# Designing an antibody against a hemerythrin family protein

The target, a bacterial hemerythrin family protein: MLNQPLIWDAKFEIGVEEIDQQHRFFLSLINRLSIELERNDNQKYLLALFSELNAYARFHFISEENIMLRAAYPNLEEHRRQHLELVEQLHAKEWKLRSRSSAEEGGHIVAFLVQWFLVHTSQEDKQFADFLLS

The starting antibody Fv, with heavy (H:) and light (L:) chains each numbered sequentially: VH: QVQLQESGPGLVKPSETLSLTCTVSGYSTTIWDLLNWIRQPFGKGLEWMGYISYSGYKAFNPSLKNRVTISRDTSKNQFSLKLSSVTAADTAVYYCARTDIPEFEDYWGQGTTVTVSS VL: DIQMTQSPSSLSASVGDRVTITCRASQDFLKIVNWYQQKPGKAPKLLIYYASLLQSGVPSRFSGSGSGTDYTFTISSLQPEDIATYFCQQFDFENTTFGGGTKLEIK

This is the structural model for those sequences.
């Protein structure tokens, strides 16, 4: 369709096993969404997948925040704010998916999720992993 | 509407430190903003120098990493570039740019010319 | 480090022509490839993001495609206002690499 699936790479690992496992699954959900957008033959299923991705993101954020809380991560509240902003973006993207008039709008959603995933894993969560080593 | 504006001296002597500031107006930076410095020697291509994220994460062009410092002041909606030990090869137009990942909006300053000359 | 090899370095075409510019990445890792237009004396402007998605307000005659290491940028019917230098760019969030640019002129 618009882009090939993003393959898991060691570059995405931050060194916290539970977070890395959850990131792998999150990436698999993004890839599945991309495949269904390319098929473009079942809007109801597509929205169900997006709902699953949204629910998993919320679970993943709570899990990350709990690990940060136990570690007394000084930037926990800043990280929580970042997670809340993503949840808001996911709601906006879901609305666009429900009302989309072109395949390009679906591609925009996938592109956002891929770039968010990369930034979140390689910049923000990596900073937490580095804190654990200090 | 988001606007970026570079400011700083247009002339810098060799071996000194080039220092530029970018002011972002229109709204405050968000957690997904990447605040970049890019330069372009006259008649040549674009060279990415580095960025700073909202959380303070920094990435730099490997060829420049030993000379480049990027910092930000969120209270002033500003971010800055320092490039140490400049030579004539650092003469270029310098752009600041903001990348807004959620909407893929890309905002550039108008550019400022910095000449390195004795 | 990822290198972006962009070709041709310059191109002359007539109004109405189909124009194609290519970029090759040195590594097949990230698919975030963007295309910028830079008019003389101006800052670059994003036209295409994520290889093939058109930025808001960009005319539909512009398009992008590609995957892996090979990416193309196309103007389906060249217009006089398309005189510019075009750059590809790969974003790796740890490093950002621009292609060398293609100067497009109307003959």
């Amino acid at each position: 369709m618009l882009n090939q699936p993003l393959i898991w790479d060691a570059k995405f690992e931050i060194g916290v096993e539970e977070i890395d496992q959850q990131h792998r699954f999150f990436l698999s959900l993004i890839n599945r969404l991309s495949i269904e957008l390319e098929r473009n033959d079942n809007q109801k299923y597509l929205l169900a997948l997006f709902s699953e991705l949204n629910a998993y993101a919320r679970f993943h954020f709570i899990s990350e925040e709990n690990i940060m809380l136990r570690a007394a991560y000084p930037n926990l509240e800043e990280h929580r704010r970042q997670h809340l902003e993503l949840v808001e973006q996911l709601h906006a993207k879901e609305w666009k998916l429900r009302s989309r008039s072109s395949a390009e709008e679906g591609g925009h959603i996938v592109a956002f999720l891929v770039q968010w995933f990369l930034v979140h894993t390689s910049q923000e969560d990596k900073q937490f992993a580095d804190f654990l080593l200090s | 509407q988001v606007q970026l504006q570079e400011s700083g001296p247009g002339l810098v002597k060799p071996s000194e430190t080039l220092s530029l500031t970018c002011t972002v107006s229109g709204y405050s930076t968000t957690i997904w903003d990447l605040l970049n410095w890019i330069r372009q020697p006259f008649g040549k291509g674009l060279e990415w120098m580095g960025y700073i994220s909202y959380s303070g994460y920094k990435a730099f062009n490997p060829s420049l990493k030993n000379r480049v410092t990027i910092s930000r002041d969120t209270s002033k909606n500003q971010f800055s570039l320092k490039l140490s030990s400049v030579t004539a090869a650092d003469t270029a137009v310098y752009y600041c740019a903001r990348t807004d990942i959620p909407e893929f909006e890309d905002y550039w300053g108008q550019g400022t010319t910095v000449t390195v000359s004795s | 480090d990822i290198q972006m090899t962009q070709s041709p370095s310059s191109l002359s075409a007539s109004v109405g022509d189909r124009v194609t510019i290519t970029c090759r990445a040195s590594q097949d890792f990230l698919k975030i490839v963007n295309w910028y237009q830079q008019k003389p004396g101006k800052a670059p402007k994003l036209l295409i993001y994520y290889a093939s998605l058109l930025q808001s307000g960009v005319p539909s005659r512009f398009s992008g495609s590609g995957s892996g290491t090979d990416y193309t940028f196309t103007i389906s019917s060249l217009q006089p206002e398309d005189i510019a230098t075009y750059f590809c760019q790969q974003f790796d969030f740890e490093n950002t690499t621009f292609g060398g640019g293609t100067k497009l002129e109307i003959k």

All structures and outcomes here are computed predictions, and none is a laboratory measurement.

## 1. H:E103D

Q: What does H:E103D, a shorter acid in CDR-H3, do?

A: The mutant scores below the baseline, here the starting design. Glutamate forms salt bridges with target K93 and K96, while aspartate keeps only K93, probably for lack of reach. H:I31 also loses target Q82 and E85, so the cause may not be purely local.

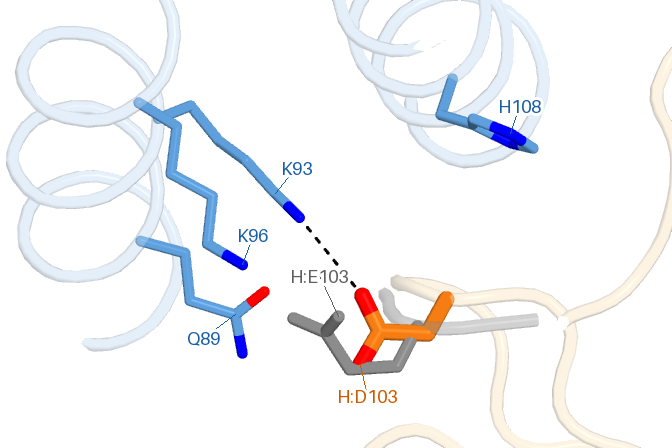
H:E103D near target K93 and K96, with the old side chain gray, the new one orange and target residues blue. Each close-up shows one of several predicted models, with close polar atoms joined by dashes; the text goes by what most predictions agree on, which may be fewer bonds.

## 2. H:S55D

Q: How does H:S55D in CDR-H2 fare?

A: Its predicted effect is negative. The serine hydrogen-bonds to target E124 and Q127. The mutant cannot be placed reliably, so its contacts are unknown, but an acid beside E124 could well be repelled.

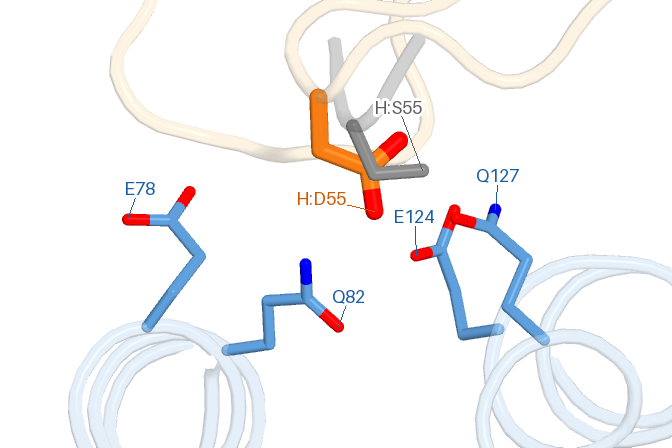
H:S55D overlaid on the baseline's pose, with target E124 and Q127.

## 3. L:L30Y and L:F91N

Q: What happens with L:L30Y in CDR-L1 and L:F91N in CDR-L3?

A: The pair scores above the baseline and replaces it. Leucine touches target L118, whereas the larger tyrosine also covers L6 and F12, a hydrophobic patch suited to a ring. Position L:91 gives up a faint touch on target Q115, and L:F93 trades S122 for Q115 and V119. Neither mutation is tested alone, so the credit cannot be divided.

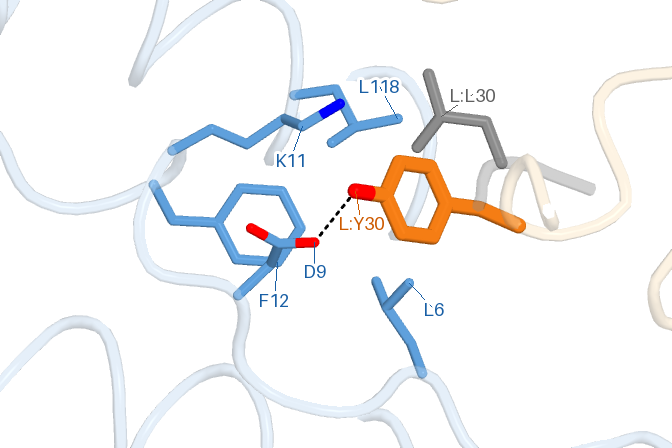
L:L30Y with target L6, F12 and L118.

## 4. H:S53R

Q: What does H:S53R bring to CDR-H2?

A: The effect is predicted to be positive, and the mutation is carried forward. Serine only grazes target Q123. Arginine hydrogen-bonds to it and forms a salt bridge with E124, although H:S55 loses its own bond to that residue. A long, positive side chain appears to suit this acidic spot.

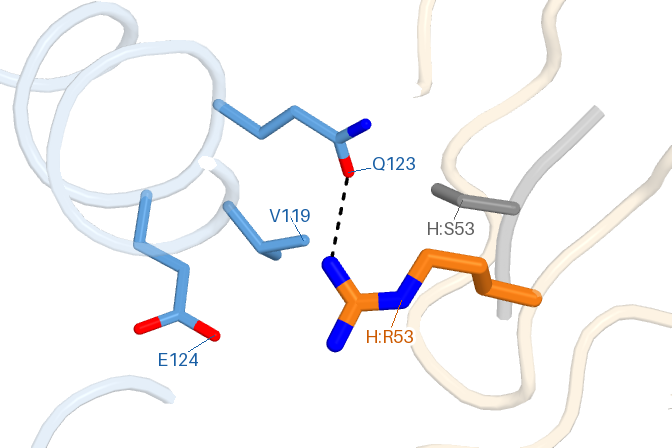
H:S53R with target Q123 and E124.

## 5. H:Y57G and L:F93L

Q: How does the design respond to H:Y57G in CDR-H2 with L:F93L in CDR-L3?

A: It scores below the baseline. Glycine loses the tyrosine's packing against target Q123. Leucine keeps target L118 and the backbone hydrogen bond to Q123, but misses Q115 and V119. Removing either ring could account for the drop.

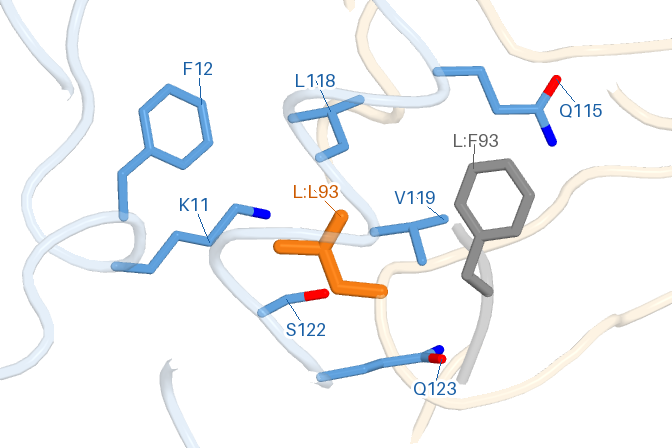
L:F93L with target Q115, L118, V119 and Q123.

## 6. H:E103V and L:Y30I

Q: What about H:E103V combined with L:Y30I?

A: The predicted effect is negative. Uncharged valine gives up the salt bridges to target K93 and K96. Isoleucine still lies against the target's hydrophobic patch, but lacks the hydrogen bonds that tyrosine makes to D9 and K11 in this baseline. Both sites lose polar contacts, and either may matter.

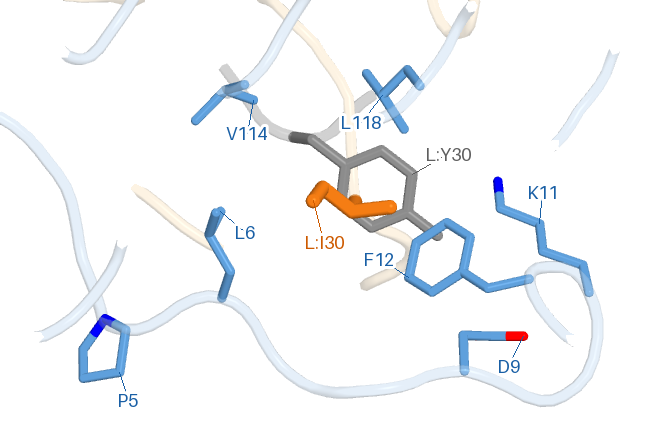
L:Y30I with target L6, D9, K11, F12 and L118.

## 7. H:F104Y and L:L53I

Q: Where do H:F104Y in CDR-H3 and L:L53I in CDR-L2 leave the design?

A: This mutant scores far below the baseline. The phenylalanine nestles among target H108, A111, F112 and Q115, and the leucine rests against G107. No trustworthy binding arrangement emerges for the mutant. The added hydroxyl may not fit, or isoleucine's branching may disturb its loop, and the pair cannot tell us which.

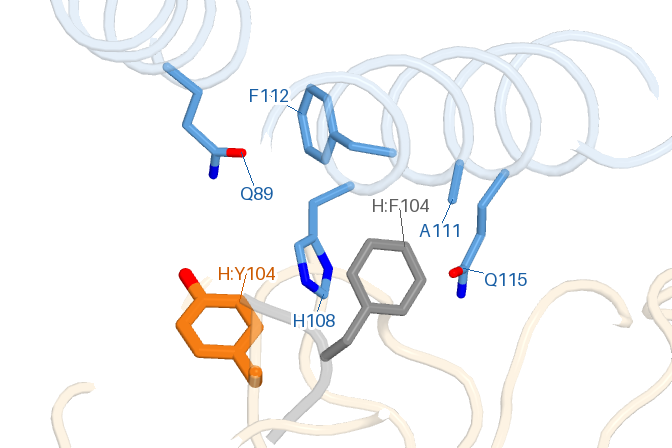
H:F104Y with target H108, A111, F112 and Q115.

## 8. H:Y51I

Q: What follows from H:Y51I in CDR-H2?

A: Alone, it has a negative predicted effect. Tyrosine hydrogen-bonds to target Q123, while the shorter, nonpolar isoleucine makes no lasting contact. New packing between H:Y57 and target Q127 apparently does not compensate.

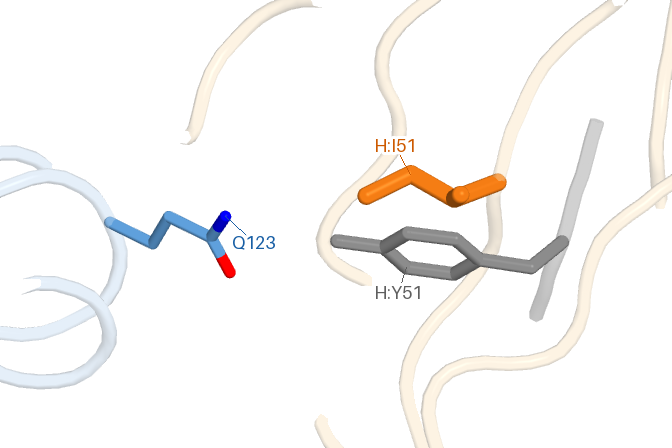
H:Y51I with target Q123.

## 9. H:L34F

Q: Does H:L34F in CDR-H1 make a difference?

A: Yes, it scores above the baseline and is kept. Leucine has no regular contact with the target, and phenylalanine only brushes V119. However, H:I101 now packs against target F112 and V119, so the ring may help indirectly by supporting CDR-H3.

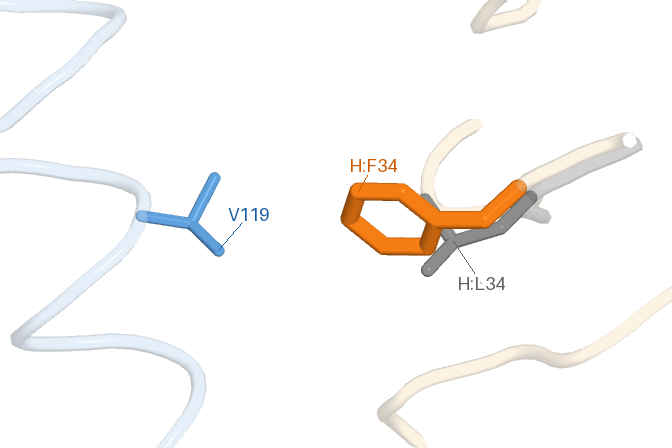
H:L34F with target V119.

## 10. H:P102A

Q: How does CDR-H3 respond to H:P102A?

A: The predicted effect is positive, making this the new baseline. Alanine keeps the backbone hydrogen bonds to target K93 and H108 but loses proline's packing against Q89 and F112. H:I101 also lets go of target F112 and V119. These contacts do not explain the gain, though a less constrained loop might.

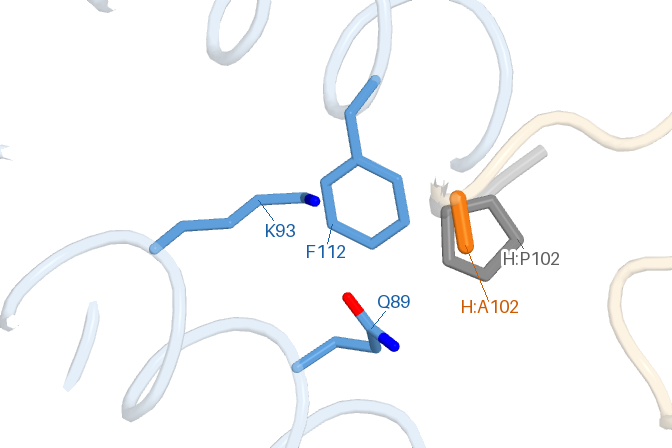
H:P102A with target Q89, K93 and F112.

## 11. H:Y57H

Q: What does H:Y57H change?

A: The mutant scores about level with the baseline, which stays. Histidine lies against target Q123 as tyrosine does, suggesting that either flat ring can serve.

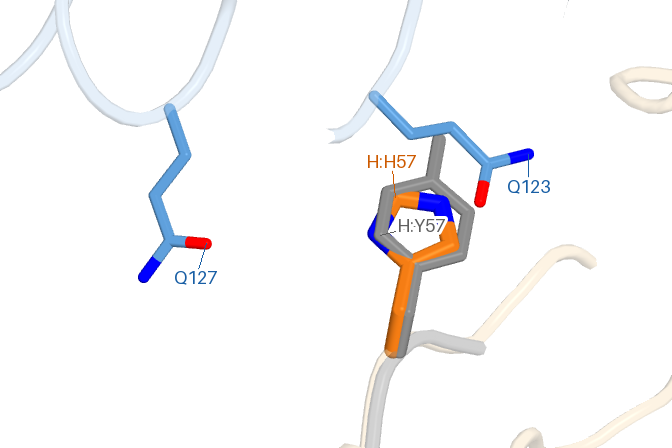
H:Y57H with target Q123 and Q127.

## 12. L:Y49W and L:Y50A

Q: What comes of L:Y49W in the framework with L:Y50A in CDR-L2?

A: Together they score below the baseline. Tryptophan trades tyrosine's hydrogen bond to target H108 for bonding and packing with Q115. Alanine is too small to cover target V110, A111 and V114 as tyrosine does. CDR-H3 also loses its salt bridges to target K93 and K96, suggesting a wider shift that cannot be assigned to one mutation.

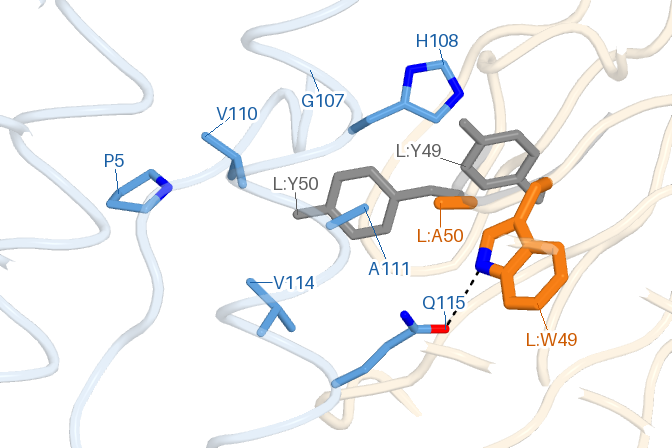
L:Y49W and L:Y50A with target H108, V110, A111, V114 and Q115.

## 13. H:A102F

Q: What is the effect of H:A102F in CDR-H3?

A: It is predicted to be negative. Phenylalanine reaches target Q89 and F112, but the backbone hydrogen bonds to K93 and H108 disappear, and H:W32 loses target L86, Q89 and F112. The bulky ring seems to crowd its neighbour and displace the loop.

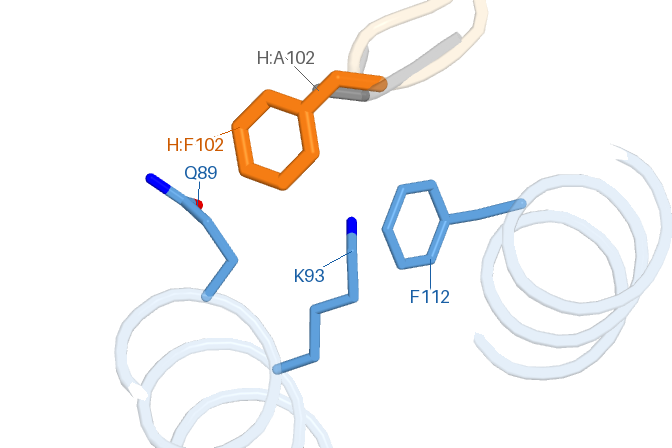
H:A102F with target Q89, K93 and F112.

## 14. H:E103D

Q: How does H:E103D fare on the current baseline?

A: This time the predicted effect is roughly neutral, and glutamate is retained. Aspartate only skims target K93, and the salt bridges to K93 and K96 are gone. The contacts do not explain why this is tolerated, but the cost of shortening this acid seems to depend on the surrounding design.

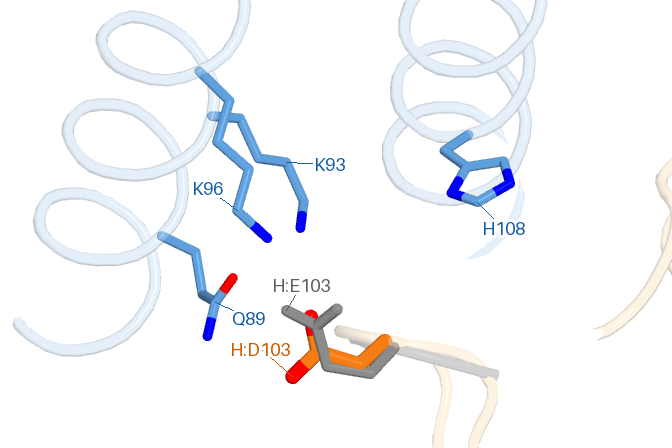
H:E103D with target K93 and K96.

## 15. H:Y54F

Q: What happens when H:Y54F removes a hydroxyl from CDR-H2?

A: The mutant scores much like the baseline and is not adopted. Tyrosine makes only a glancing contact with target E78, and phenylalanine has none that persists, so the hydroxyl probably contributes little.

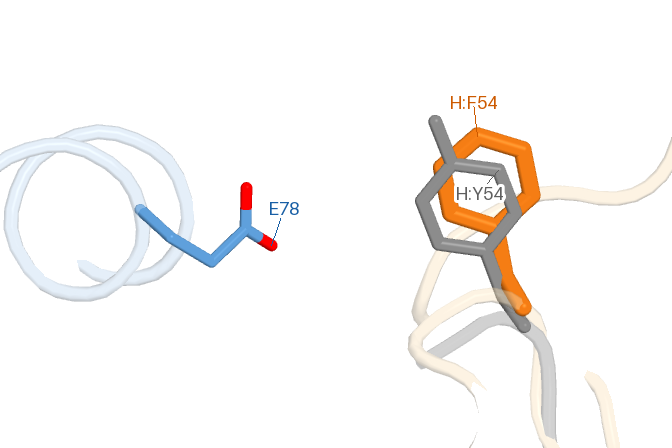
H:Y54F with target E78.

## 16. H:Y51D and L:L54F

Q: How does H:Y51D fare alongside L:L54F in CDR-L2?

A: The combination scores below the baseline. Aspartate loses the hydrogen bond to target Q123, and H:R53 loses its salt bridge to E124. Position L:54 just grazes target E104 with either side chain. Given the result for H:Y51I, the heavy-chain mutation is the likelier cause, though it is not isolated here.

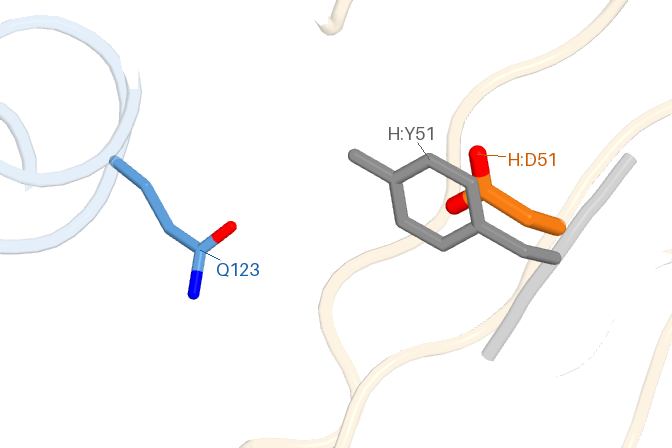
H:Y51D with target Q123.

## 17. L:Y50F

Q: What does L:Y50F do in CDR-L2?

A: Its predicted effect is negligible, and the baseline stands. Phenylalanine covers target V110, A111 and V114 just as tyrosine does, so the ring appears to do the work on this nonpolar surface.

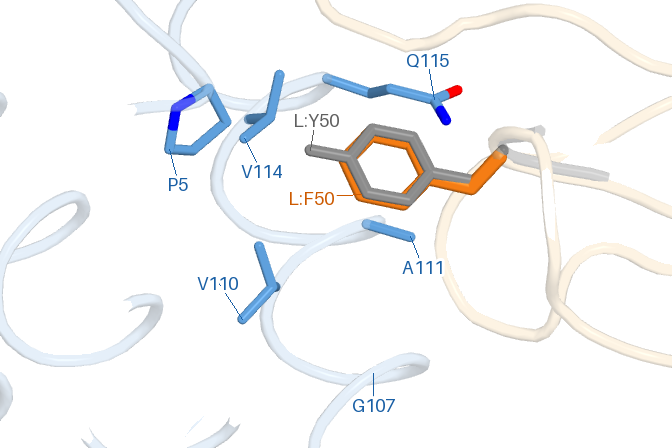
L:Y50F with target V110, A111 and V114.

## What this target wants

The best design is the mutant from section 10, carrying H:L34F, H:S53R, H:P102A, L:L30Y and L:F91N. It scores far above the start, and its interface is predicted with confidence.

Its sequence: VH: QVQLQESGPGLVKPSETLSLTCTVSGYSTTIWDFLNWIRQPFGKGLEWMGYIRYSGYKAFNPSLKNRVTISRDTSKNQFSLKLSSVTAADTAVYYCARTDIAEFEDYWGQGTTVTVSS VL: DIQMTQSPSSLSASVGDRVTITCRASQDFYKIVNWYQQKPGKAPKLLIYYASLLQSGVPSRFSGSGSGTDYTFTISSLQPEDIATYFCQQNDFENTTFGGGTKLEIK

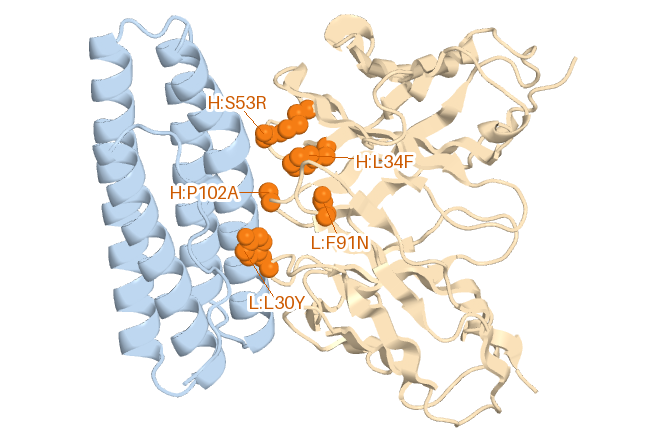
The final complex, with the target pale blue, the binder pale orange and side chains that differ from the start as orange spheres.

The predictions favor aromatic side chains across the target's hydrophobic surface. H:W32, never mutated, lies against target L86, F112 and W116, and H:F104 sits by A111 and F112. L:Y30 covers target L6, F12 and L118, and L:F93 covers Q115, L118 and V119. Tyrosine or phenylalanine serves at L:50, while phenylalanine at H:34 seems to help from behind.

At the polar sites, the predictions favor H:R53 opposite target E124, H:Y51 bonding to Q123, and tyrosine or histidine at H:57. A small residue at H:102 lets the backbone bond to target K93 and H108. Glutamate at H:103 pairs with target K93 and K96, and aspartate matches it in only one background.

They disfavor an acid at H:55, a bulky ring at H:102 and the loss of tyrosine at H:51. Trading rings for smaller side chains at H:57, L:30, L:50 or L:93 also looks risky, though each was tried only in a pair. The combination to avoid most is H:F104Y with L:L53I, where two seemingly conservative mutations bring the largest predicted loss.